User: A phenylalanine on a helix of this target, a STAS/SEC14 domain-containing protein from Maricaulis, offers its aromatic ring to a nanobody. How do the two proteins meet?

The target sequence is: MPVILEAGSPASLLLVRFSGTLAPDGAAEDLARISEESAGYSALLADWREAEIALSTIEFMSLTDDWFRMPAARLKAAHIFHAERHKDQAMLFQTKGFLVGGQFRVFSEYGEARSWLDAWTGPRA

The starting nanobody is: DVQLVESGGGLVQPGGSLRLSCAYSGSIDRVAAVDWYRQAPGKERELVAGIEAGGDDYADSTNYADSVKGRFTISRDSAKNTVYLQMNSLKPEDTAVYYCNAIILQNLPVYNYWGQGTQVTVSS

The predicted pose of the binder on its target:
């Protein structure tokens, strides 16, 4: 699955953009690679809107559980899902993360996600 | 189900104050977070302030956009199921529709709710 990783502004922000198909046979490896790259960053913005999520509900829930066990899930994170195509996945992702106390939010629009992330990732004591 | 209702908007002169309310009602186990966003004409919706409910033994956490720090205060009254945004020293740049957004637990799953918005206009 094509996953684009780049440093944002500020450079402590990791930008992740998903495209192509997220399938059962590669999804966990894609997330593990993101988690490995996240070392040295303090925040993550993940844009899922162009992804085709080809996972069953059970498969997606399992992938989400795996994600929230990874080191990257400890970062402050904004996740952007397509409002219509990913409605169920966004809800399941939010539910799983909330239950384990993740530091994240789920959005359907970039501007909302970015403004939230900037406000919560700044130096606050 | 769950309803969010904003109120308290209106017309005010520069330097004035307003207090917005976000009242939530319905089948609610817990409110995890309430954020205020605003959208001016032709602009993207942007965060203004947020409050995250503390767990057992923890106080609520608040955060603010840089443009409103020191002027706006978010607070929560759990007994009234209401979150407030106190807006002082208002500027024309604060003119926007203000929306509340709540992350609410209803026995699972966790849902994200938006209110209809309330207009704030700061003009001479």
């Amino acid at each position: 699955m094509p996953v684009i990783l780049e440093a944002g502004s500020p450079a402590s922000l990791l930008l992740v953009r998903f495209s192509g198909t997220l399938a059962p046979d590669g999804a966990a490896e894609d997330l593990a690679r993101i988690s490995e790259e996240s070392a040295g960053y303090s925040a993550l913005l993940a844009d899922w809107r162009e992804a085709e999520i080809a996972l069953s509900t059970i498969e997606f829930m399992s992938l989400t559980d795996d994600w929230f066990r990874m080191p990257a899930a400890r970062l402050k994170a904004a996740h952007i899902f397509h409002a219509e195509r990913h409605k169920d996945q966004a809800m399941l992702f939010q539910t799983k993360g909330f239950l384990v106390g993740g530091q994240f939010r789920v959005f359907s629009e970039y501007g909302e996600a970015r403004s939230w992330l900037d406000a919560w990732t700044g130096p606050r004591a | 189900d769950v309803q969010l209702v904003e109120s308290g908007g209106g017309l005010v002169q520069p330097g004035g104050s307003l207090r917005l309310s976000c009242a939530y009602s319905g089948s609610i186990d817990r409110v995890a977070a309430v954020d205020w966003y605003r959208q001016a004409p032709g602009k993207e919706r942007e965060l203004v302030a947020g409050i995250e409910a503390g767990g057992d033994d923890y106080a609520d956490s608040t955060n603010y956009a840089d443009s409103v720090k020191g002027r706006f205060t978010i607070s929560r009254d759990s007994a009234k199921n209401t979150v407030y945004l106190q807006m002082n020293s208002l500027k024309p740049e604060d003119t926007a529709v203000y929306y509340c957004n709540a992350i609410i637990l209803q026995n699972l799953p966790v849902y994200n709710y938006w209110g209809q918005g309330t207009q704030v206009t700061v003009s001479s």

Advisor: The structures and binding effects here are computed, so they are plausible estimates and not measurements. With each chain numbered sequentially, that ring is target F98. The binder's CDR1 touches it, and CDR3 lies along the same helix. Acidic side chains from CDR1 and CDR2 pair with target R105 on a strand, while the framework meets target E112, S115, W116 and W120.

User: Binder A32, in CDR1, rests against target F98. What does A32R do?

Advisor: It is predicted to be harmless but no improvement, so the starting design stays. Arginine still touches F98 and adds a hydrogen bond to the backbone of target G102. Packing against target E112 and W120 is reduced elsewhere, which may offset that gain.

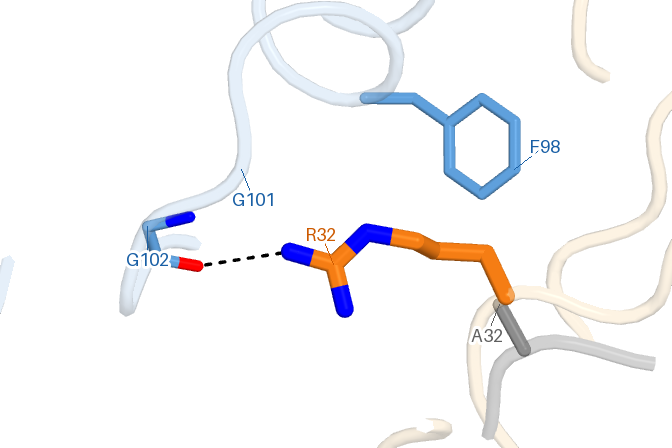
A32R near target F98, G101 and G102, with the old side chain gray, the new one orange and target residues blue. Here and below, any dashes link polar atoms that lie close in one sampled model; the description keeps to bonds found in a majority of the models.

User: What about P109D+N112L in CDR3? Binder P109 sits against target M91 and T95, while binder N112 grazes target Q94 and V106.

Advisor: The pair is predicted to be very damaging and is dropped. No reliable binding arrangement emerges. A charge beside the nonpolar target M91 could be costly, but this step cannot separate the two mutations.

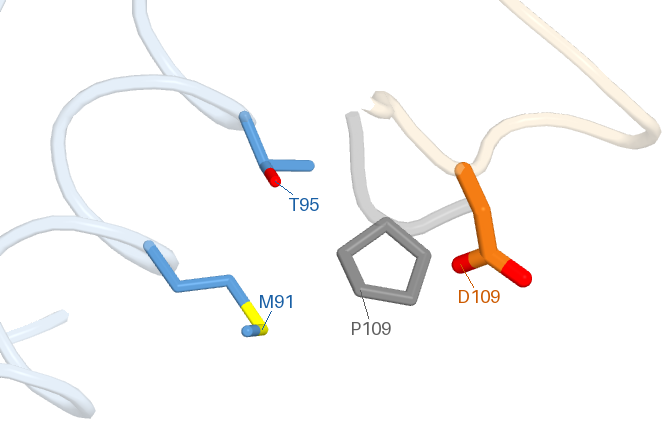
P109D with target M91 and T95.

User: And G50I+V110N? Binder G50, in CDR2, brushes target W120. Binder V110, in CDR3, contacts target Q94, T95 and F98, with backbone hydrogen bonds to Q94 and T95.

Advisor: Predicted binding is weaker, so the starting design remains. The variant cannot be placed with confidence, leaving it unclear whether the added bulk at 50, the polar amide at 110 or both are responsible.

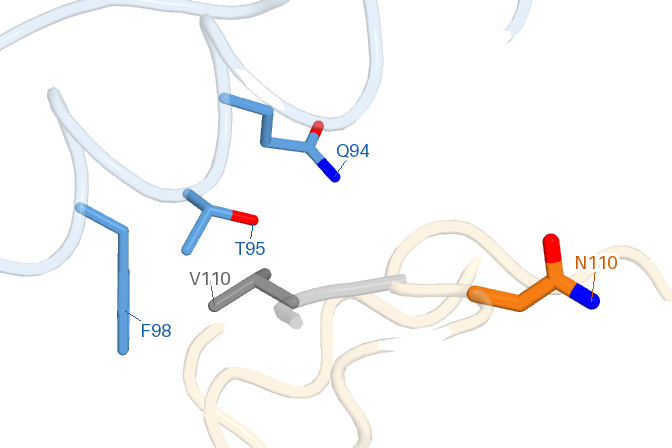
V110N laid onto the earlier design's pose, with target Q94, T95 and F98.

User: What does P109L do to the proline's contact with target M91 and T95?

Advisor: It is predicted to be helpful and gives the best design so far. Leucine packs against M91 only, and binder N112 gains a hydrogen bond to the backbone of target V106. A nonpolar side chain suits methionine, and removing proline's constraint may let the loop settle differently.

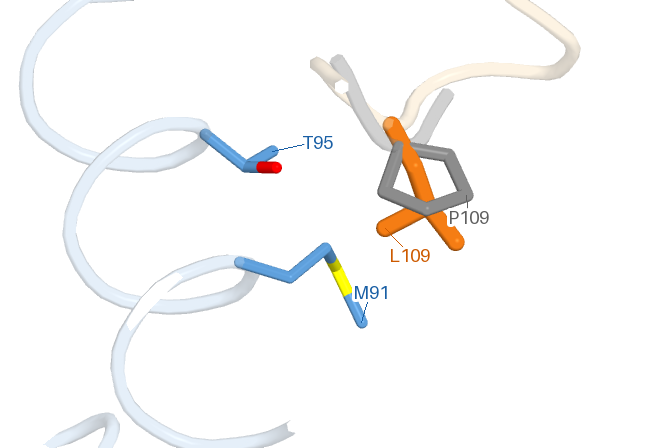
P109L with target M91 and T95.

User: With P109L in place, how does A32F fare, replacing the alanine on target F98?

Advisor: It is predicted to stabilize the complex greatly and is carried forward. The new ring lies against F98, and binder I103 now does too. Binder R30, Y37 and E52 lose packing against target F98, E112 and R105, respectively. A fuller hydrophobic cluster around F98 probably outweighs those losses.

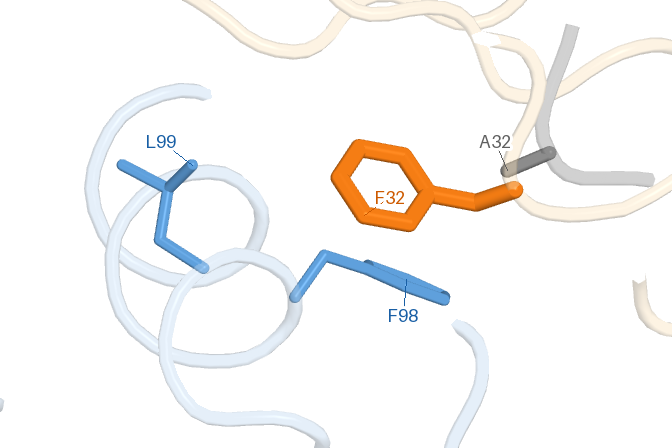
A32F beside target F98 and L99.

User: Binder Y111, in CDR3, only skims target Q94. What happens with Y111V?

Advisor: It is predicted to be tolerated, without a gain, so tyrosine stays. Valine makes the same faint contact, suggesting that the ring contributes little in this design.

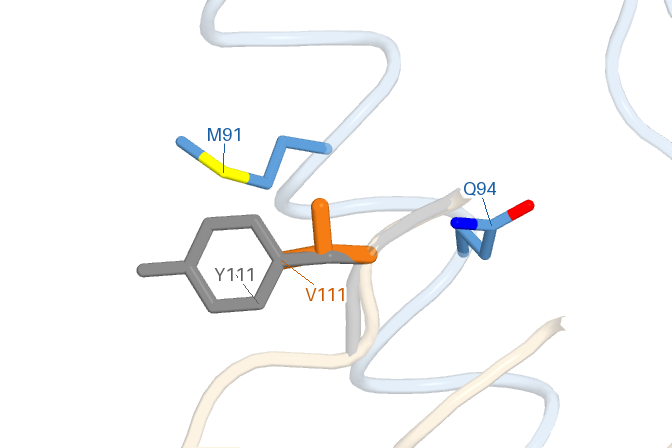
Y111V near target M91 and Q94.

User: How about V110L, where the valine lies against target Q94, T95 and F98?

Advisor: This step is predicted to be harmful and is not kept. Leucine retains the packing and backbone hydrogen bonds, and binder Y37, E52 and I103 even gain contacts. The contacts therefore do not explain the result, though a longer side chain may fit less comfortably against the helix.

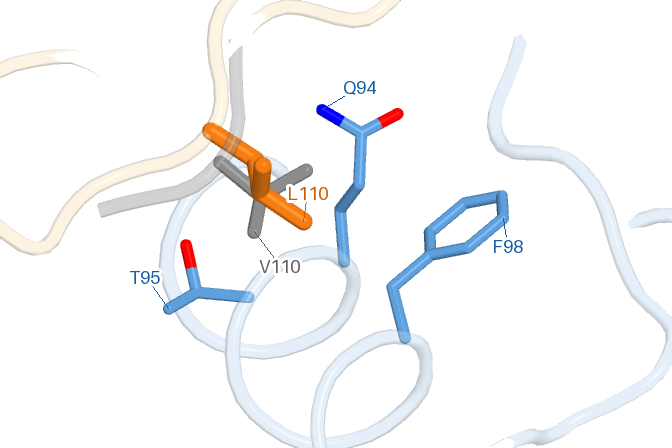
V110L with target Q94, T95 and F98.

User: Binder D35, in CDR1, forms a salt bridge with target R105. What does D35E do?

Advisor: It is predicted to destabilize the complex, so aspartate stays. Glutamate keeps the bridge and adds a hydrogen bond to target W116, while binder E44 gains one to the backbone of target G111. Nothing in those contacts accounts for the decline. Perhaps the extra methylene makes the bridge's geometry less favorable.

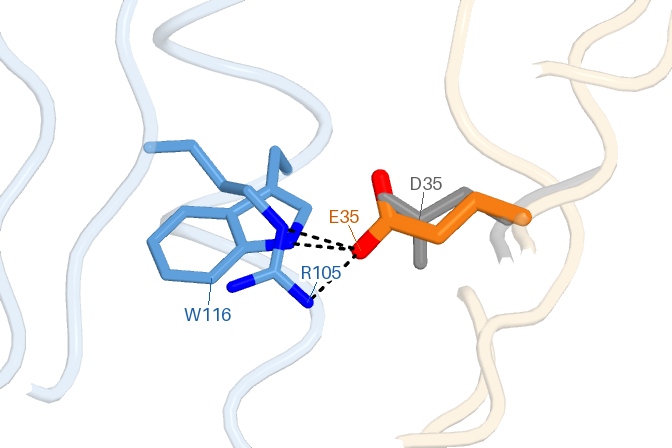
D35E with target R105 and W116.

User: Nearby in CDR1, binder A33 makes slight contact with target R105. What about A33P?

Advisor: Predicted binding is weaker, and alanine is retained. Proline packs against target F98 and R105, but binder I103 loses its contact with R105. The rigid ring may distort CDR1 or displace a more useful neighbor.

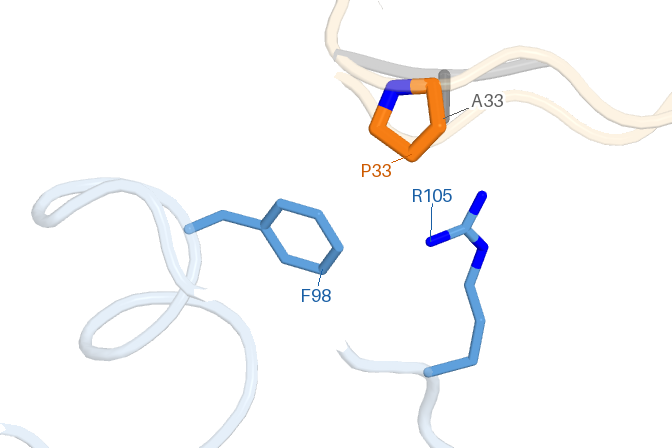
A33P with target F98 and R105.

User: What does G55R+N107S do? Neither binder G55 in CDR2 nor N107 in CDR3 touches the target consistently.

Advisor: The pair is predicted to be harmless, and the best design so far remains P109L+A32F. The new residues make no lasting contact either, which probably explains why so little changes.

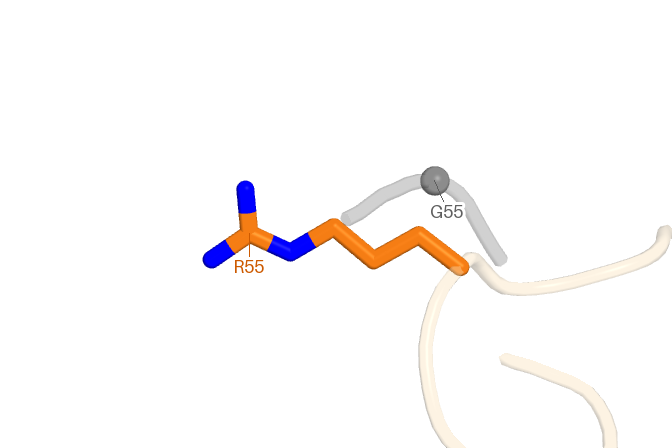
G55R with the old binder laid onto the new pose and no target residue close enough to draw.

User: Binder I103, in CDR3, now touches both target F98 and R105. How does I103G fare?

Advisor: It is predicted to be damaging and is discarded. Glycine has no stable contact with the target, although binder A33 now reaches F98. Isoleucine likely fills the space between the aromatic ring and the arginine, which glycine cannot do.

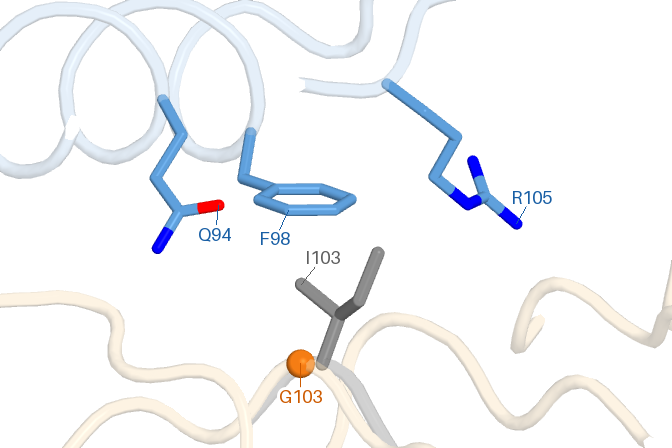
I103G with target Q94, F98 and R105.

User: And D35A, at the aspartate paired with target R105?

Advisor: Predicted binding is much weaker, so D35 stays, and no dependable pose is found for the variant. Alanine cannot form the salt bridge. Taken with D35E, this suggests that both the charge and the short reach of aspartate matter.

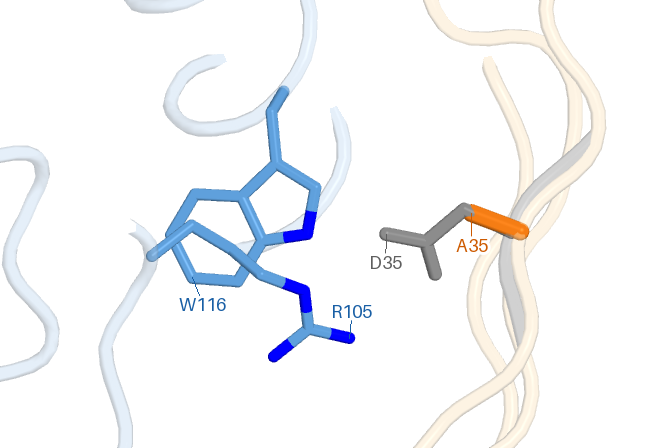
D35A laid onto the earlier design's pose, with target R105 and W116.

User: What happens with F32G, where the binder's ring lies on target F98?

Advisor: It is predicted to be very harmful and is rejected. Glycine hardly reaches F98, and binder I103 loses that contact too. Binder R30 and L105 move into contact with F98, but apparently cannot replace the packing between the rings.

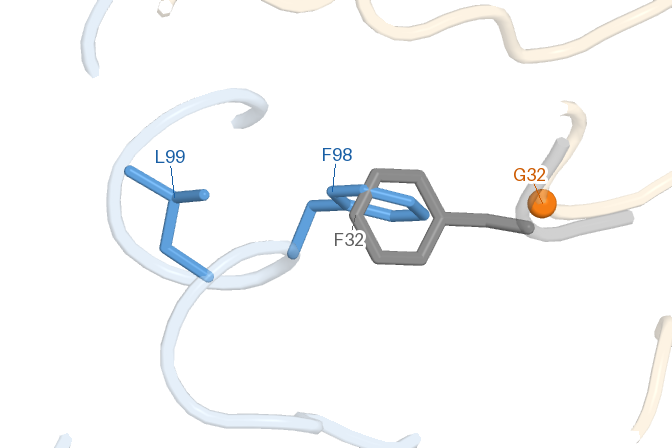
F32G beside target F98 and L99.

User: Binder E52, in CDR2, also forms a salt bridge with target R105. What does E52L do?

Advisor: It is predicted to destabilize the complex severely, so glutamate stays. Leucine finds no persistent partner on the target. The likely cost is the lost charge pairing, which a hydrocarbon side chain cannot supply.

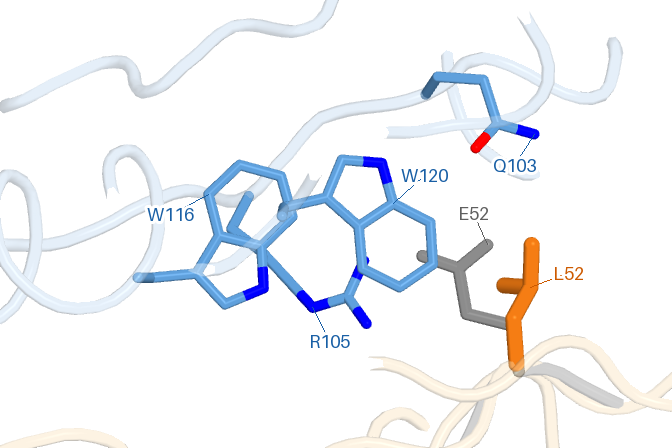
E52L with target Q103, R105, W116 and W120.

User: How about F32D, again replacing the ring that meets target F98?

Advisor: It is predicted to be harmful, and phenylalanine is kept. Aspartate still touches F98, and binder E52 gains packing against target R105. Alanine, arginine and aspartate all reach F98 without matching phenylalanine, so a broad nonpolar face seems to matter more than contact alone.

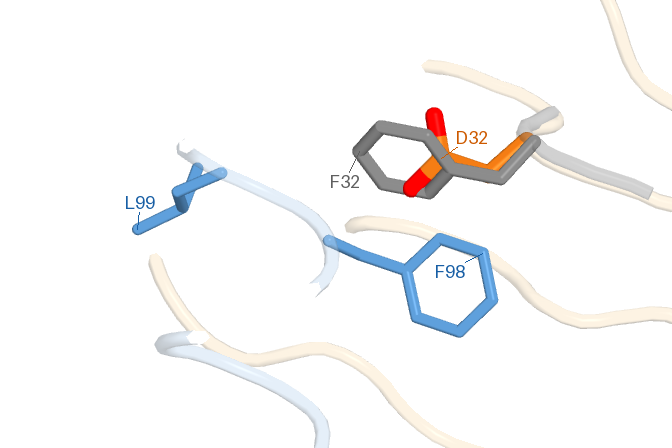
F32D beside target F98 and L99.

User: What about E52D+V110T? Binder E52 pairs with target R105, and binder V110 rests on target Q94, T95 and F98.

Advisor: Together they are predicted to be advantageous, and both enter the best design so far. Binder D52 preserves the salt bridge. Binder T110 gives up F98 but still packs against Q94 and T95, now with side-chain hydrogen bonds to them as well as backbone bonding to T95. Binder F32 also reaches target L99, and binder I103 reaches Q94. Threonine is shaped like valine but carries a hydroxyl, which may suit this polar stretch of helix. Neither mutation can be credited alone.

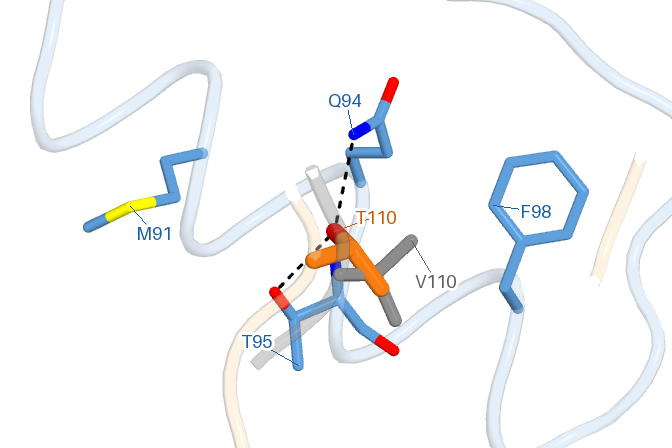
V110T with target M91, Q94, T95 and F98.

User: What does T110H do, replacing the threonine bonded to target Q94 and T95?

Advisor: It is predicted to be highly damaging, so threonine stays. The variant has no trustworthy pose. Histidine can form hydrogen bonds, but its ring is probably too bulky here, in line with the result for leucine.

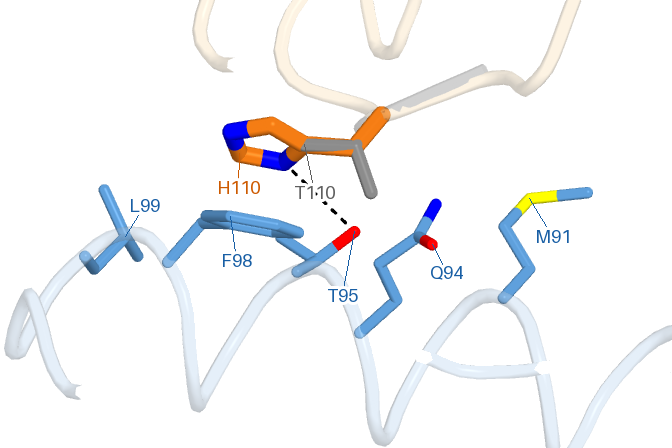
T110H with target M91, Q94, T95, F98 and L99.

User: Which design comes out best overall?

Advisor: It carries A32F+E52D+P109L+V110T. Its predicted binding is much stronger than that of the starting nanobody, and its interface is modelled with confidence.

Its sequence is: DVQLVESGGGLVQPGGSLRLSCAYSGSIDRVFAVDWYRQAPGKERELVAGIDAGGDDYADSTNYADSVKGRFTISRDSAKNTVYLQMNSLKPEDTAVYYCNAIILQNLLTYNYWGQGTQVTVSS

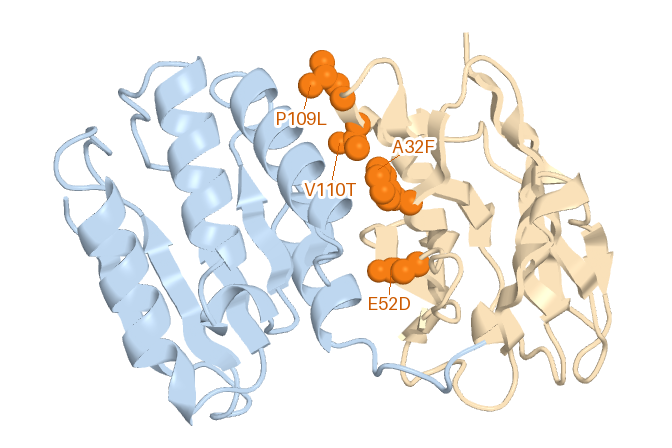
The whole final complex, with the target pale blue, the binder pale orange and side chains that differ from the start as orange spheres.

User: What does this target want from a binder?

Advisor: The predictions favor hydrophobic cover for target F98 and acidic partners for target R105. On the binder, that means phenylalanine at 32, aspartate at 35 and an acid at 52, with I103 spanning the two target residues. Along the helix, they favor leucine at binder 109 against target M91, and a compact, beta-branched residue at 110, where threonine can hydrogen bond to target Q94 and T95.

The modelled framework adds a salt bridge from binder R45 to target E112, packing of binder L47 against target S115 and W116, and hydrogen bonds from binder residues 62 to 64 to the loop containing target W120. No mutation probes their importance.

The predictions argue against stripping the side chain from binder 32 or 103, removing either acid, lengthening D35, placing proline at 33 or enlarging 110. They favor side chains whose size and chemistry match the site, and extra contacts alone are no sign of a better design.